# Editing a minibinder against a YCII-related protein

A phenylalanine juts from a strand of the YCII-related domain-containing protein of Brevundimonas, within a nonpolar patch bordered by charged side chains. That patch was the site for a 73-residue helical minibinder.

Target sequence: MKTYFCFIESDVMGTPHVEPLMAQTDAEALAEAAALLRTHASGIAAHVLCGEDRIGTVRPPTRPDAEPDETIPV

Starting binder: SKYIREFLQKLSREAGRPDFTEAKGERVYEDFVREKRKEGISERTIRMDRAMLLQMIKAVRVYWRDYRARHNN

Computed backbone of the complex, before any changes:
């Protein structure tokens, strides 16, 4: 069984936050890492590893513009 | 499990040291288990199989190797 690990790199902390992921594929792992990154305010990158393999890195958008969908009335 | 996450944080901190080795990673795990047993936590609750442990150790070593490459020219 593959176990993916997510390392949240911080620009203020010297040690990353590390989480094992529930994902079973590379694509799922990257998606889960993106979600995890959003919960860490100081996180500048989420690095996904599986054993010795570097699966990928997710970074926050350069310009946050996550305006809510217009389908949400007042 | 919360113990796996706690161990991973400890392991990652130790793996940031330049003299870290796989054997030292296994020592970190055995010390972690011993500490939790003194707290009254069942060994079955905190033990993981060796293959999982080795995967964790390899991953933290790769992370720090890559981290240093990104931040040290």
């Amino acid at each position: 069984m593959k176990t993916y690990f997510c390392f949240i790199e911080s620009d203020v902390m010297g040690t990353p936050h590390v989480e094992p992921l529930m994902a079973q594929t590379d694509a799922e792992a990257l998606a889960e890492a993106a979600a995890l990154l959003r919960t860490h305010a100081s996180g500048i990158a989420a690095h996904v590893l599986c054993g010795e393999d570097r699966i990928g890195t997710v970074r926050p958008p350069t310009r946050p513009d996550a305006e809510p969908d217009e389908t949400i009335p007042v | 499990s919360k113990y796996i996450r706690e161990f991973l944080q400890k392991l990652s901190r130790e793996a940031g040291r330049p003299d870290f080795t796989e054997a030292k990673g296994e020592r970190v795990y055995e010390d972690f288990v011993r500490e939790k047993r003194k707290e009254g936590i069942s060994e079955r609750t905190i033990r993981m199989d060796r293959a999982m442990l080795l995967q964790m150790i390899k991953a933290v070593r790769v992370y720090w190797r890559d981290y240093r490459a990104r931040h040290n020219n």

All structures and binding outcomes here were computed from models rather than measured.

Initially, the binder's third helix placed Ala59, Val60 and Tyr63 against that phenylalanine, target Phe7, while its first helix lay along target Val18, Glu19 and Pro20. In each round, a script edited the best design so far, called the incumbent.

## Round 1: K58R

With K58R, predicted affinity stayed about where it was. Binder Lys58, on the third helix, had rested against target Gly51 and Glu52, and arginine kept only the Glu52 contact. Both side chains are long and positive, which probably made them interchangeable beside this acidic loop. The starting design remained the incumbent.

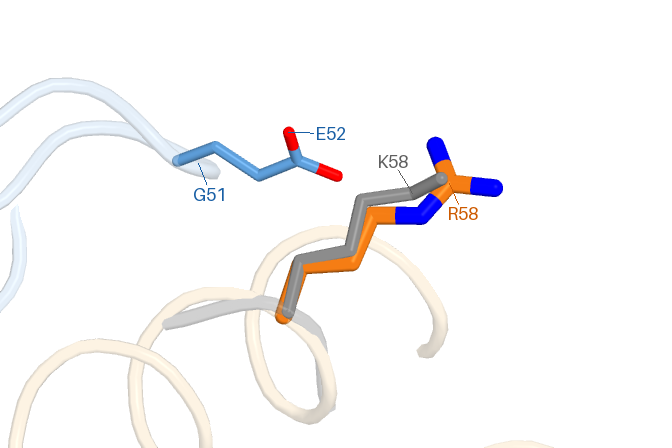
K58R beside target Gly51 and Glu52, with the old side chain gray, the new one orange and target residues blue. Only one of the repeated predictions is pictured each time, with dashes for its possible hydrogen bonds; the text counts only contacts that most of the models share.

## Round 2: Y67E/R70E

Swapping in Y67E/R70E left a weaker predicted binder, which was dropped. Near the end of the third helix, binder Tyr67 had leaned on target Glu9, while binder Arg70 formed a salt bridge with it and a hydrogen bond to target His47. These contacts vanished, and binder Glu67 brought negative charge close to target Glu9. Repulsion plausibly contributed, though neither edit was tested alone.

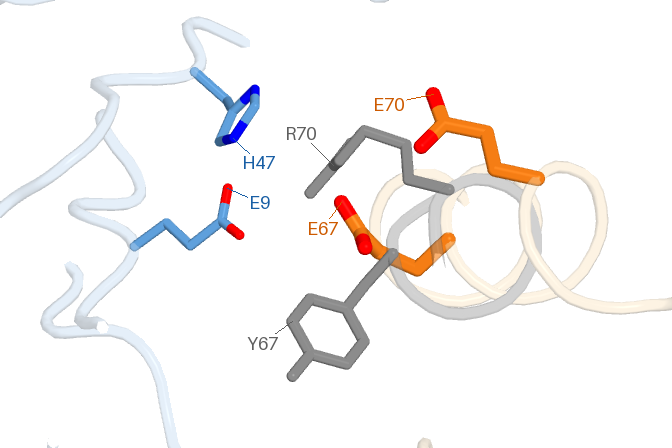
Y67E/R70E with target Glu9 and His47.

## Round 3: Y63L

The computed effect of Y63L on binding was strongly unfavorable, so tyrosine stayed. Binder Tyr63 had nestled among target Phe7, Pro16 and His47; with leucine, the binder could not be placed reliably on the target. Leucine is hydrophobic too, but it probably lacked the reach and flat face needed to span those rings.

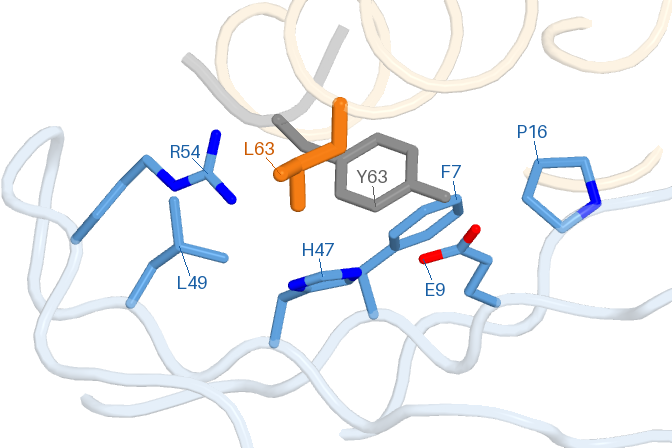
Y63L amid target residues including Phe7, Pro16 and His47.

## Round 4: L8A/R13K/Y67R

L8A/R13K/Y67R rendered the modelled binder neither noticeably more nor less sticky, and was not kept. Shrinking binder Leu8 gave up packing on target Phe5, Val18 and Pro20, while binder Lys13 grazed target Thr15 as arginine had. Binder Arg67 gained a salt bridge to target Glu9 and a hydrogen bond to the target's Gly14 backbone. Gains and losses may have cancelled.

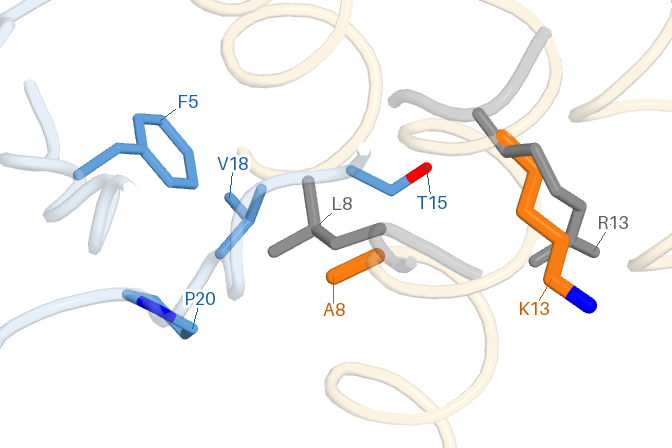
L8A/R13K with target Phe5, Thr15, Val18 and Pro20.

## Round 5: Y63L/D66Q

The takeaway for Y63L/D66Q was that predicted binding deteriorated sharply, and the incumbent stood. Binder Asp66 had formed a salt bridge with target Arg54, which neutral glutamine cannot do. No dependable binding arrangement emerged, but Y63L alone had already had that effect, so the value of the salt bridge remained unknown.

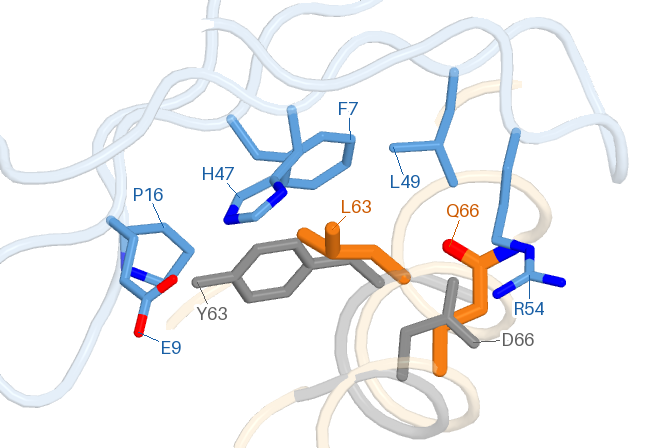
Y63L/D66Q laid onto the earlier design's pose, near target Phe7, Pro16, His47 and Arg54.

## Round 6: Q9S/W64T

Q9S/W64T was expected to weaken binding and was set aside. Binder Gln9 had hydrogen-bonded to the backbone of target Val18, and binder Trp64 had covered target Thr15 and Pro16. Neither replacement held a lasting contact, presumably because both were too short. Binder Arg5 also lost its salt bridge to target Glu19, so the cost could not be traced to one place.

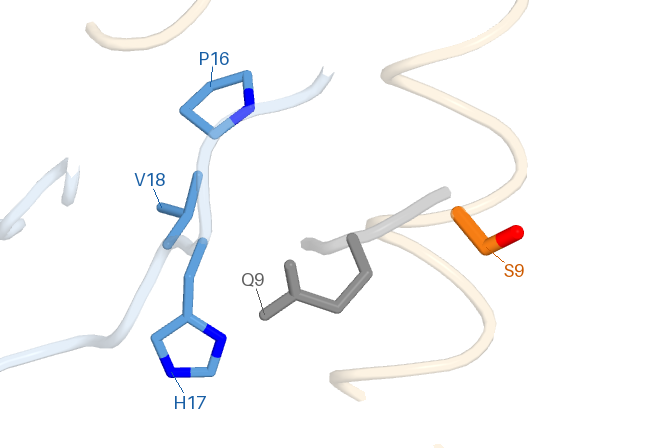
Q9S with target Pro16, His17 and Val18.

## Round 7: R5K/Q55H

With R5K/Q55H, predicted affinity fell, leaving the incumbent in place. Binder Lys5 only brushed target Glu19, where arginine had packed and paired charges, and binder His55 made marginal contact with target Phe5. Binder Leu8 and Gln9 also lost contacts, suggesting a looser first helix, although either edit could have been responsible.

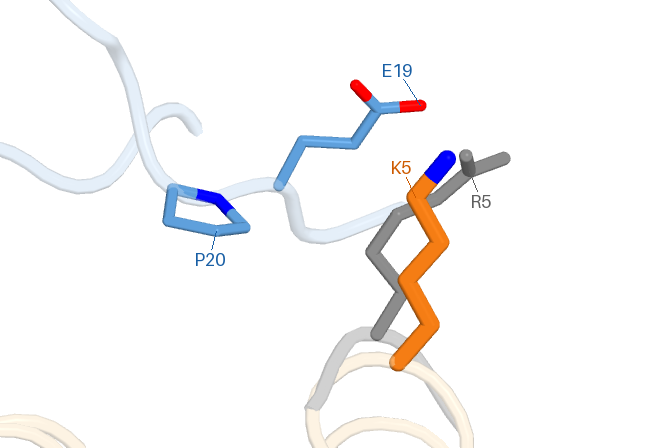
R5K with target Glu19 and Pro20.

## Round 8: S12T

Swapping in S12T gave a stronger predicted binder, which became the incumbent. On the first helix, binder Ser12 had only skimmed target Phe7, Thr15, Pro16 and Val18. Threonine packed against target Phe7 and Pro16. It keeps serine's hydroxyl and adds a methyl group, which probably filled a small nonpolar gap.

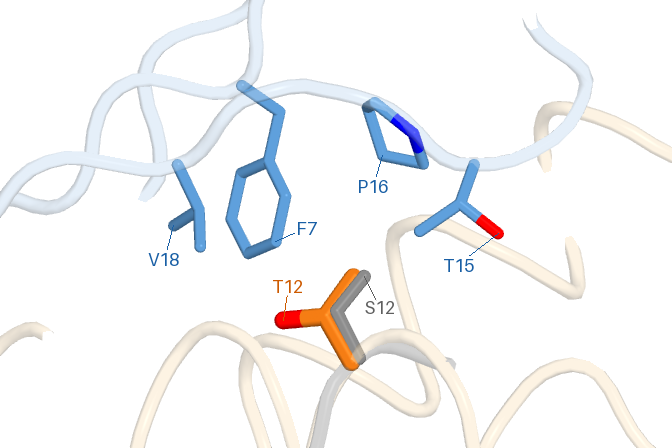
S12T with target Phe7, Thr15, Pro16 and Val18.

## Round 9: Q55K/V62I/R70D

The modelled effect of Q55K/V62I/R70D on binding was unfavorable, and none of these edits was retained. Binder Lys55 lost glutamine's hydrogen bond to the target's Gly51 backbone, while binder Ile62 met target Leu49 and Glu52 just as valine had. Binder Asp70 gave up arginine's links to target Glu9 and His47. The lost polar contacts, or an acid near an acidic patch, could explain the decline.

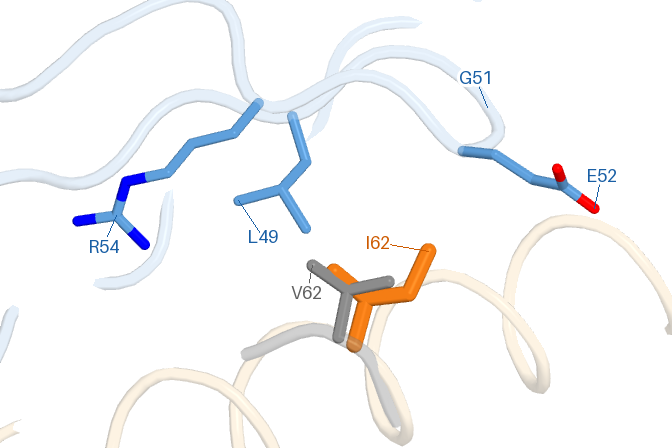
V62I with target Leu49, Gly51, Glu52 and Arg54.

## Round 10: D49S/K58R/A59S

D49S/K58R/A59S made the binder stickier in the prediction, and all three edits were carried forward. Binder Ser59 preserved alanine's packing on target Phe7 and added hydrogen bonding to the backbone of target Gly51, through both its side chain and its own backbone.

Binder position 49 had no persistent contact before or after, and K58R had been neutral alone. Ser59 was therefore the likeliest contributor, though no variant isolated it.

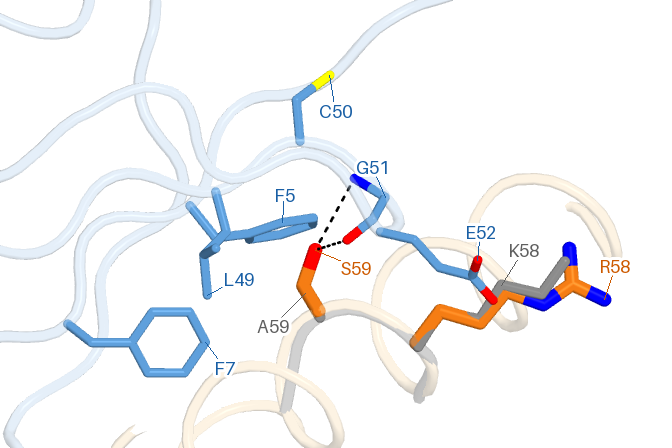
A59S/K58R near target Phe7, Leu49, Gly51 and Glu52.

## Round 11: E35L

For E35L, the upshot was that predicted binding held roughly steady. Binder position 35 lay on the second helix, where neither glutamate nor leucine engaged the target. Even a large change in chemistry apparently mattered little away from the interface, and the incumbent kept Glu35.

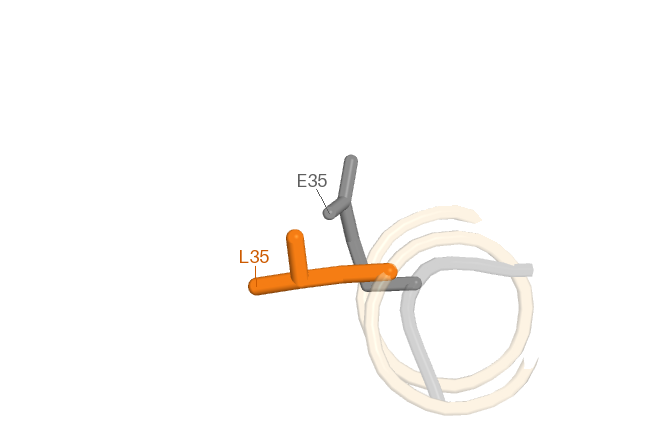
E35L, with no target residue close enough to be drawn.

## Round 12: R70Y

R70Y was expected to leave binding essentially as it was, and was not adopted. Binder Arg70's salt bridge to target Glu9 disappeared, and tyrosine found no stable partner. Elsewhere, binder Thr12 and Met52 gained packing while Leu8 and Val62 lost some. Either the bridge was worth little, as is common near solvent, or those shifts made up for it.

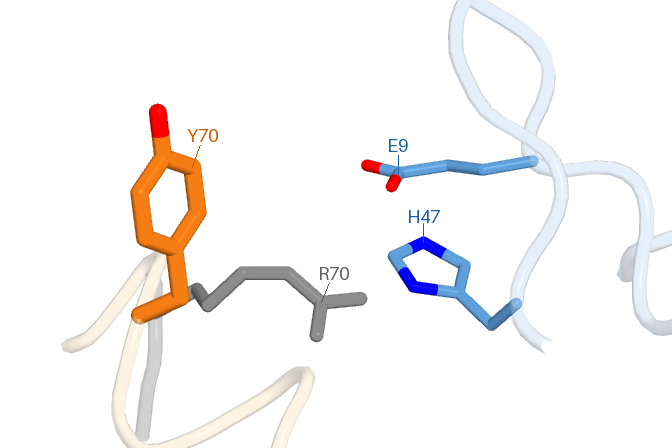
R70Y with target Glu9 and His47.

## Round 13: G16K/A51S

With G16K/A51S, predicted affinity rose, and both edits joined the incumbent. On the first helix, binder Gly16 had made no sustained contact, whereas lysine hydrogen-bonded to the backbone of target Gly14. Its long side chain suits reaching an exposed loop carbonyl. Binder Ser51 came lightly against target Met1, and binder Thr12 and Met52 packed more widely. The gain could have come from either edit or from both.

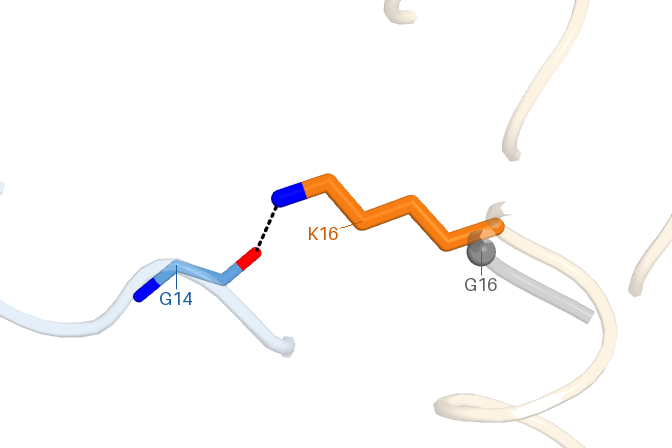
G16K with target Gly14.

## Round 14: M52Q/V62Y/Y67M

Introducing M52Q/V62Y/Y67M produced a far weaker predicted binder, which was discarded. Binder Met52 had lain across target Thr3, Phe5 and Pro20, and polar glutamine held none of them. Binder Tyr62 kept target Leu49 but lost Glu52, while binder Met67 packed against target Glu9 and His47. Unedited binder Met56 also parted from target Phe7 and Val18. Lost nonpolar packing was a plausible cause, with no single edit established as its source.

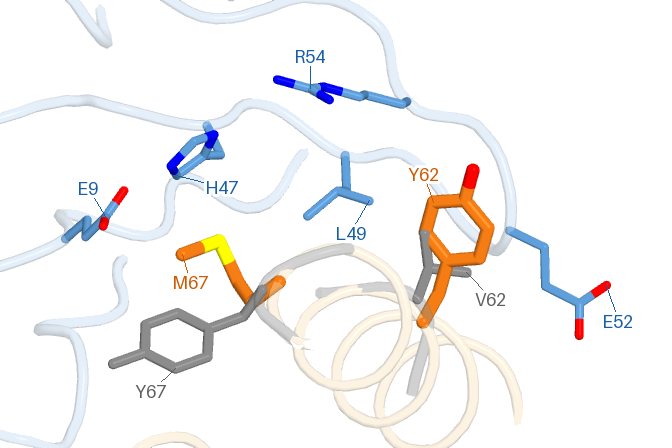
V62Y/Y67M with target Glu9, His47, Leu49, Glu52 and Arg54.

## Round 15: L8I/D66E

The computed effect of L8I/D66E on binding was close to null, so the incumbent stayed. Binder Ile8 traded target Phe5 for Val18 while keeping Pro20, and binder Glu66 preserved the salt bridge to target Arg54. Conserved chemistry probably explained the tolerance. Binder Arg5 and Lys16 lost their polar links without evident net cost, a warning against overvaluing any one such contact.

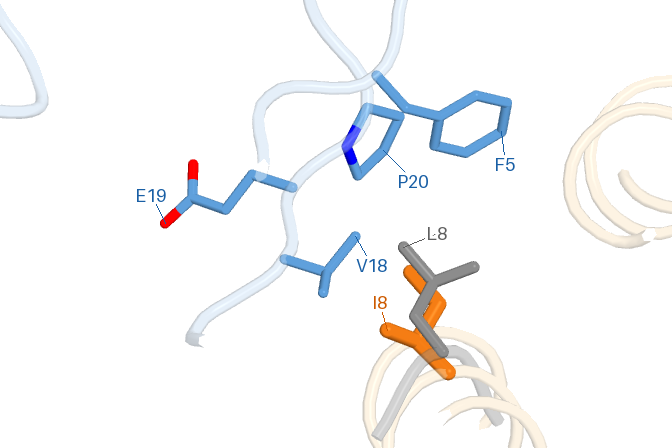
L8I with target Phe5, Val18, Glu19 and Pro20.

## Round 16: S51W/Y63S/R70K

S51W/Y63S/R70K rendered the modelled binder much less sticky and was rejected. Its placement was too uncertain for new contacts to be interpreted. Serine could hardly replace binder Tyr63's ring against target Phe7, Pro16 and His47, so that edit was the leading suspect. The bulky tryptophan and the lysine could not be judged separately.

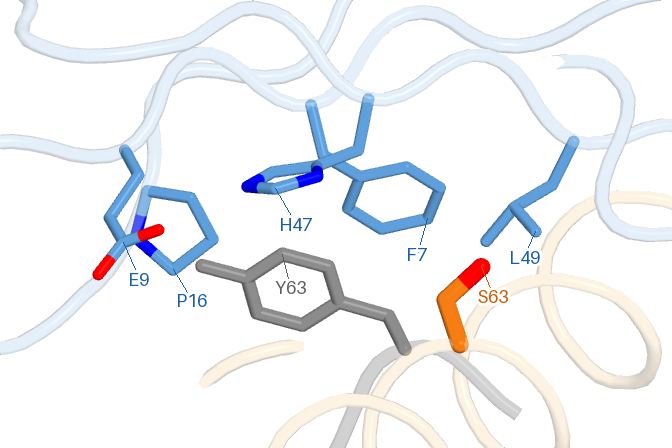
Y63S laid onto the earlier design's pose, near target Phe7, Pro16 and His47.

## Round 17: Q55Y/M56V/Y63Q

The verdict on Q55Y/M56V/Y63Q was that predicted binding deteriorated greatly, and the incumbent held. The binder sat differently: its new Tyr55 took up target Phe7, His47, Leu49 and Arg54, its Val56 met target Phe7 and Pro16, and its Gln63 moved to target Glu9. This hinted that the patch attracted an aromatic ring, but supplying one from another position did not rescue the design.

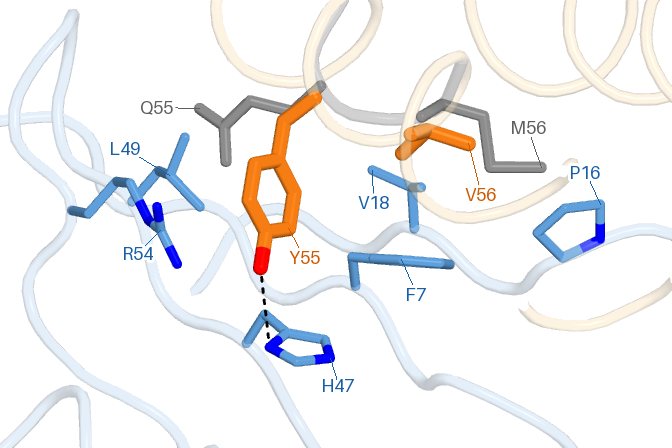
Q55Y/M56V with the old binder laid onto the new pose, near target Phe7, Pro16, His47 and Leu49.

## Round 18: L8A/Q9L/S59Q

L8A/Q9L/S59Q was expected to weaken binding severely and was not kept. Binder Ala8 touched target Val18 in place of Phe5 and Pro20, and binder Leu9 scarcely reached the target. Binder Gln59 made new contacts, including a hydrogen bond to the target's Thr3 backbone, but lost serine's bonding to target Gly51. Binder Met52 and Met56 also shed packing. Since L8A had been tolerated in another combination, crowding by glutamine was a reasonable but unproven explanation.

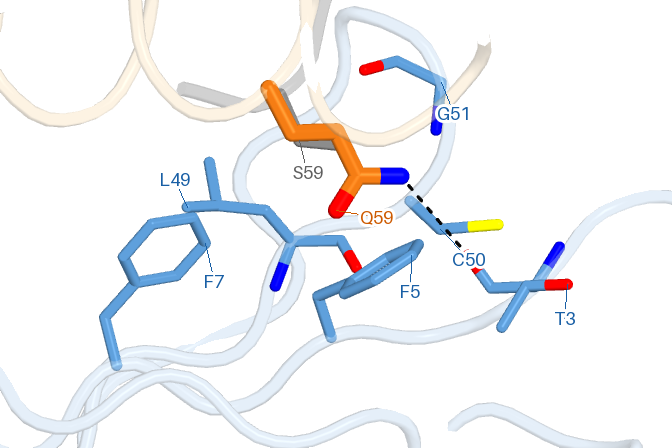
S59Q with target Thr3, Phe5, Phe7, Leu49, Cys50 and Gly51.

## What this target wants from a binder

The best design emerged in round 13. It carried S12T/G16K/D49S/A51S/K58R/A59S and was predicted to bind far better than the start, with a confidently modelled interface.

Final binder: SKYIREFLQKLTREAKRPDFTEAKGERVYEDFVREKRKEGISERTIRMSRSMLLQMIRSVRVYWRDYRARHNN

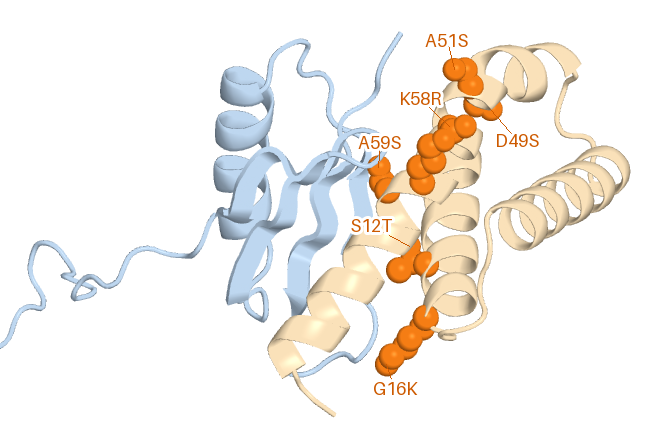
The final complex, with the target pale blue, the binder pale orange and side chains that differ from the start as orange spheres.

Above all, the predictions favored keeping binder Tyr63 against target Phe7, Pro16 and His47. Around it, the preferred design covered the target's nonpolar strand surface with binder Leu8, Met52, Met56, Val60 and Val62. Small side chains suited the close approaches: threonine at binder position 12 for packing, and probably serine at 59 for hydrogen bonding to the target backbone.

At the rim, the favored design paired binder Arg5, Asp66 and Arg70 with target Glu19, Arg54 and Glu9, respectively. Binder Lys16 and Gln55 reached the target backbone, and binder Trp64 covered target Pro16. Some of the polar links appeared dispensable.

The predictions argued most clearly against replacing binder Tyr63 with a nonaromatic residue. With less certainty, because the edits came in groups, they also disfavored acids facing target Glu9 and, on the binder, a polar residue at 52, a longer one at 59, or shortening both 9 and 64.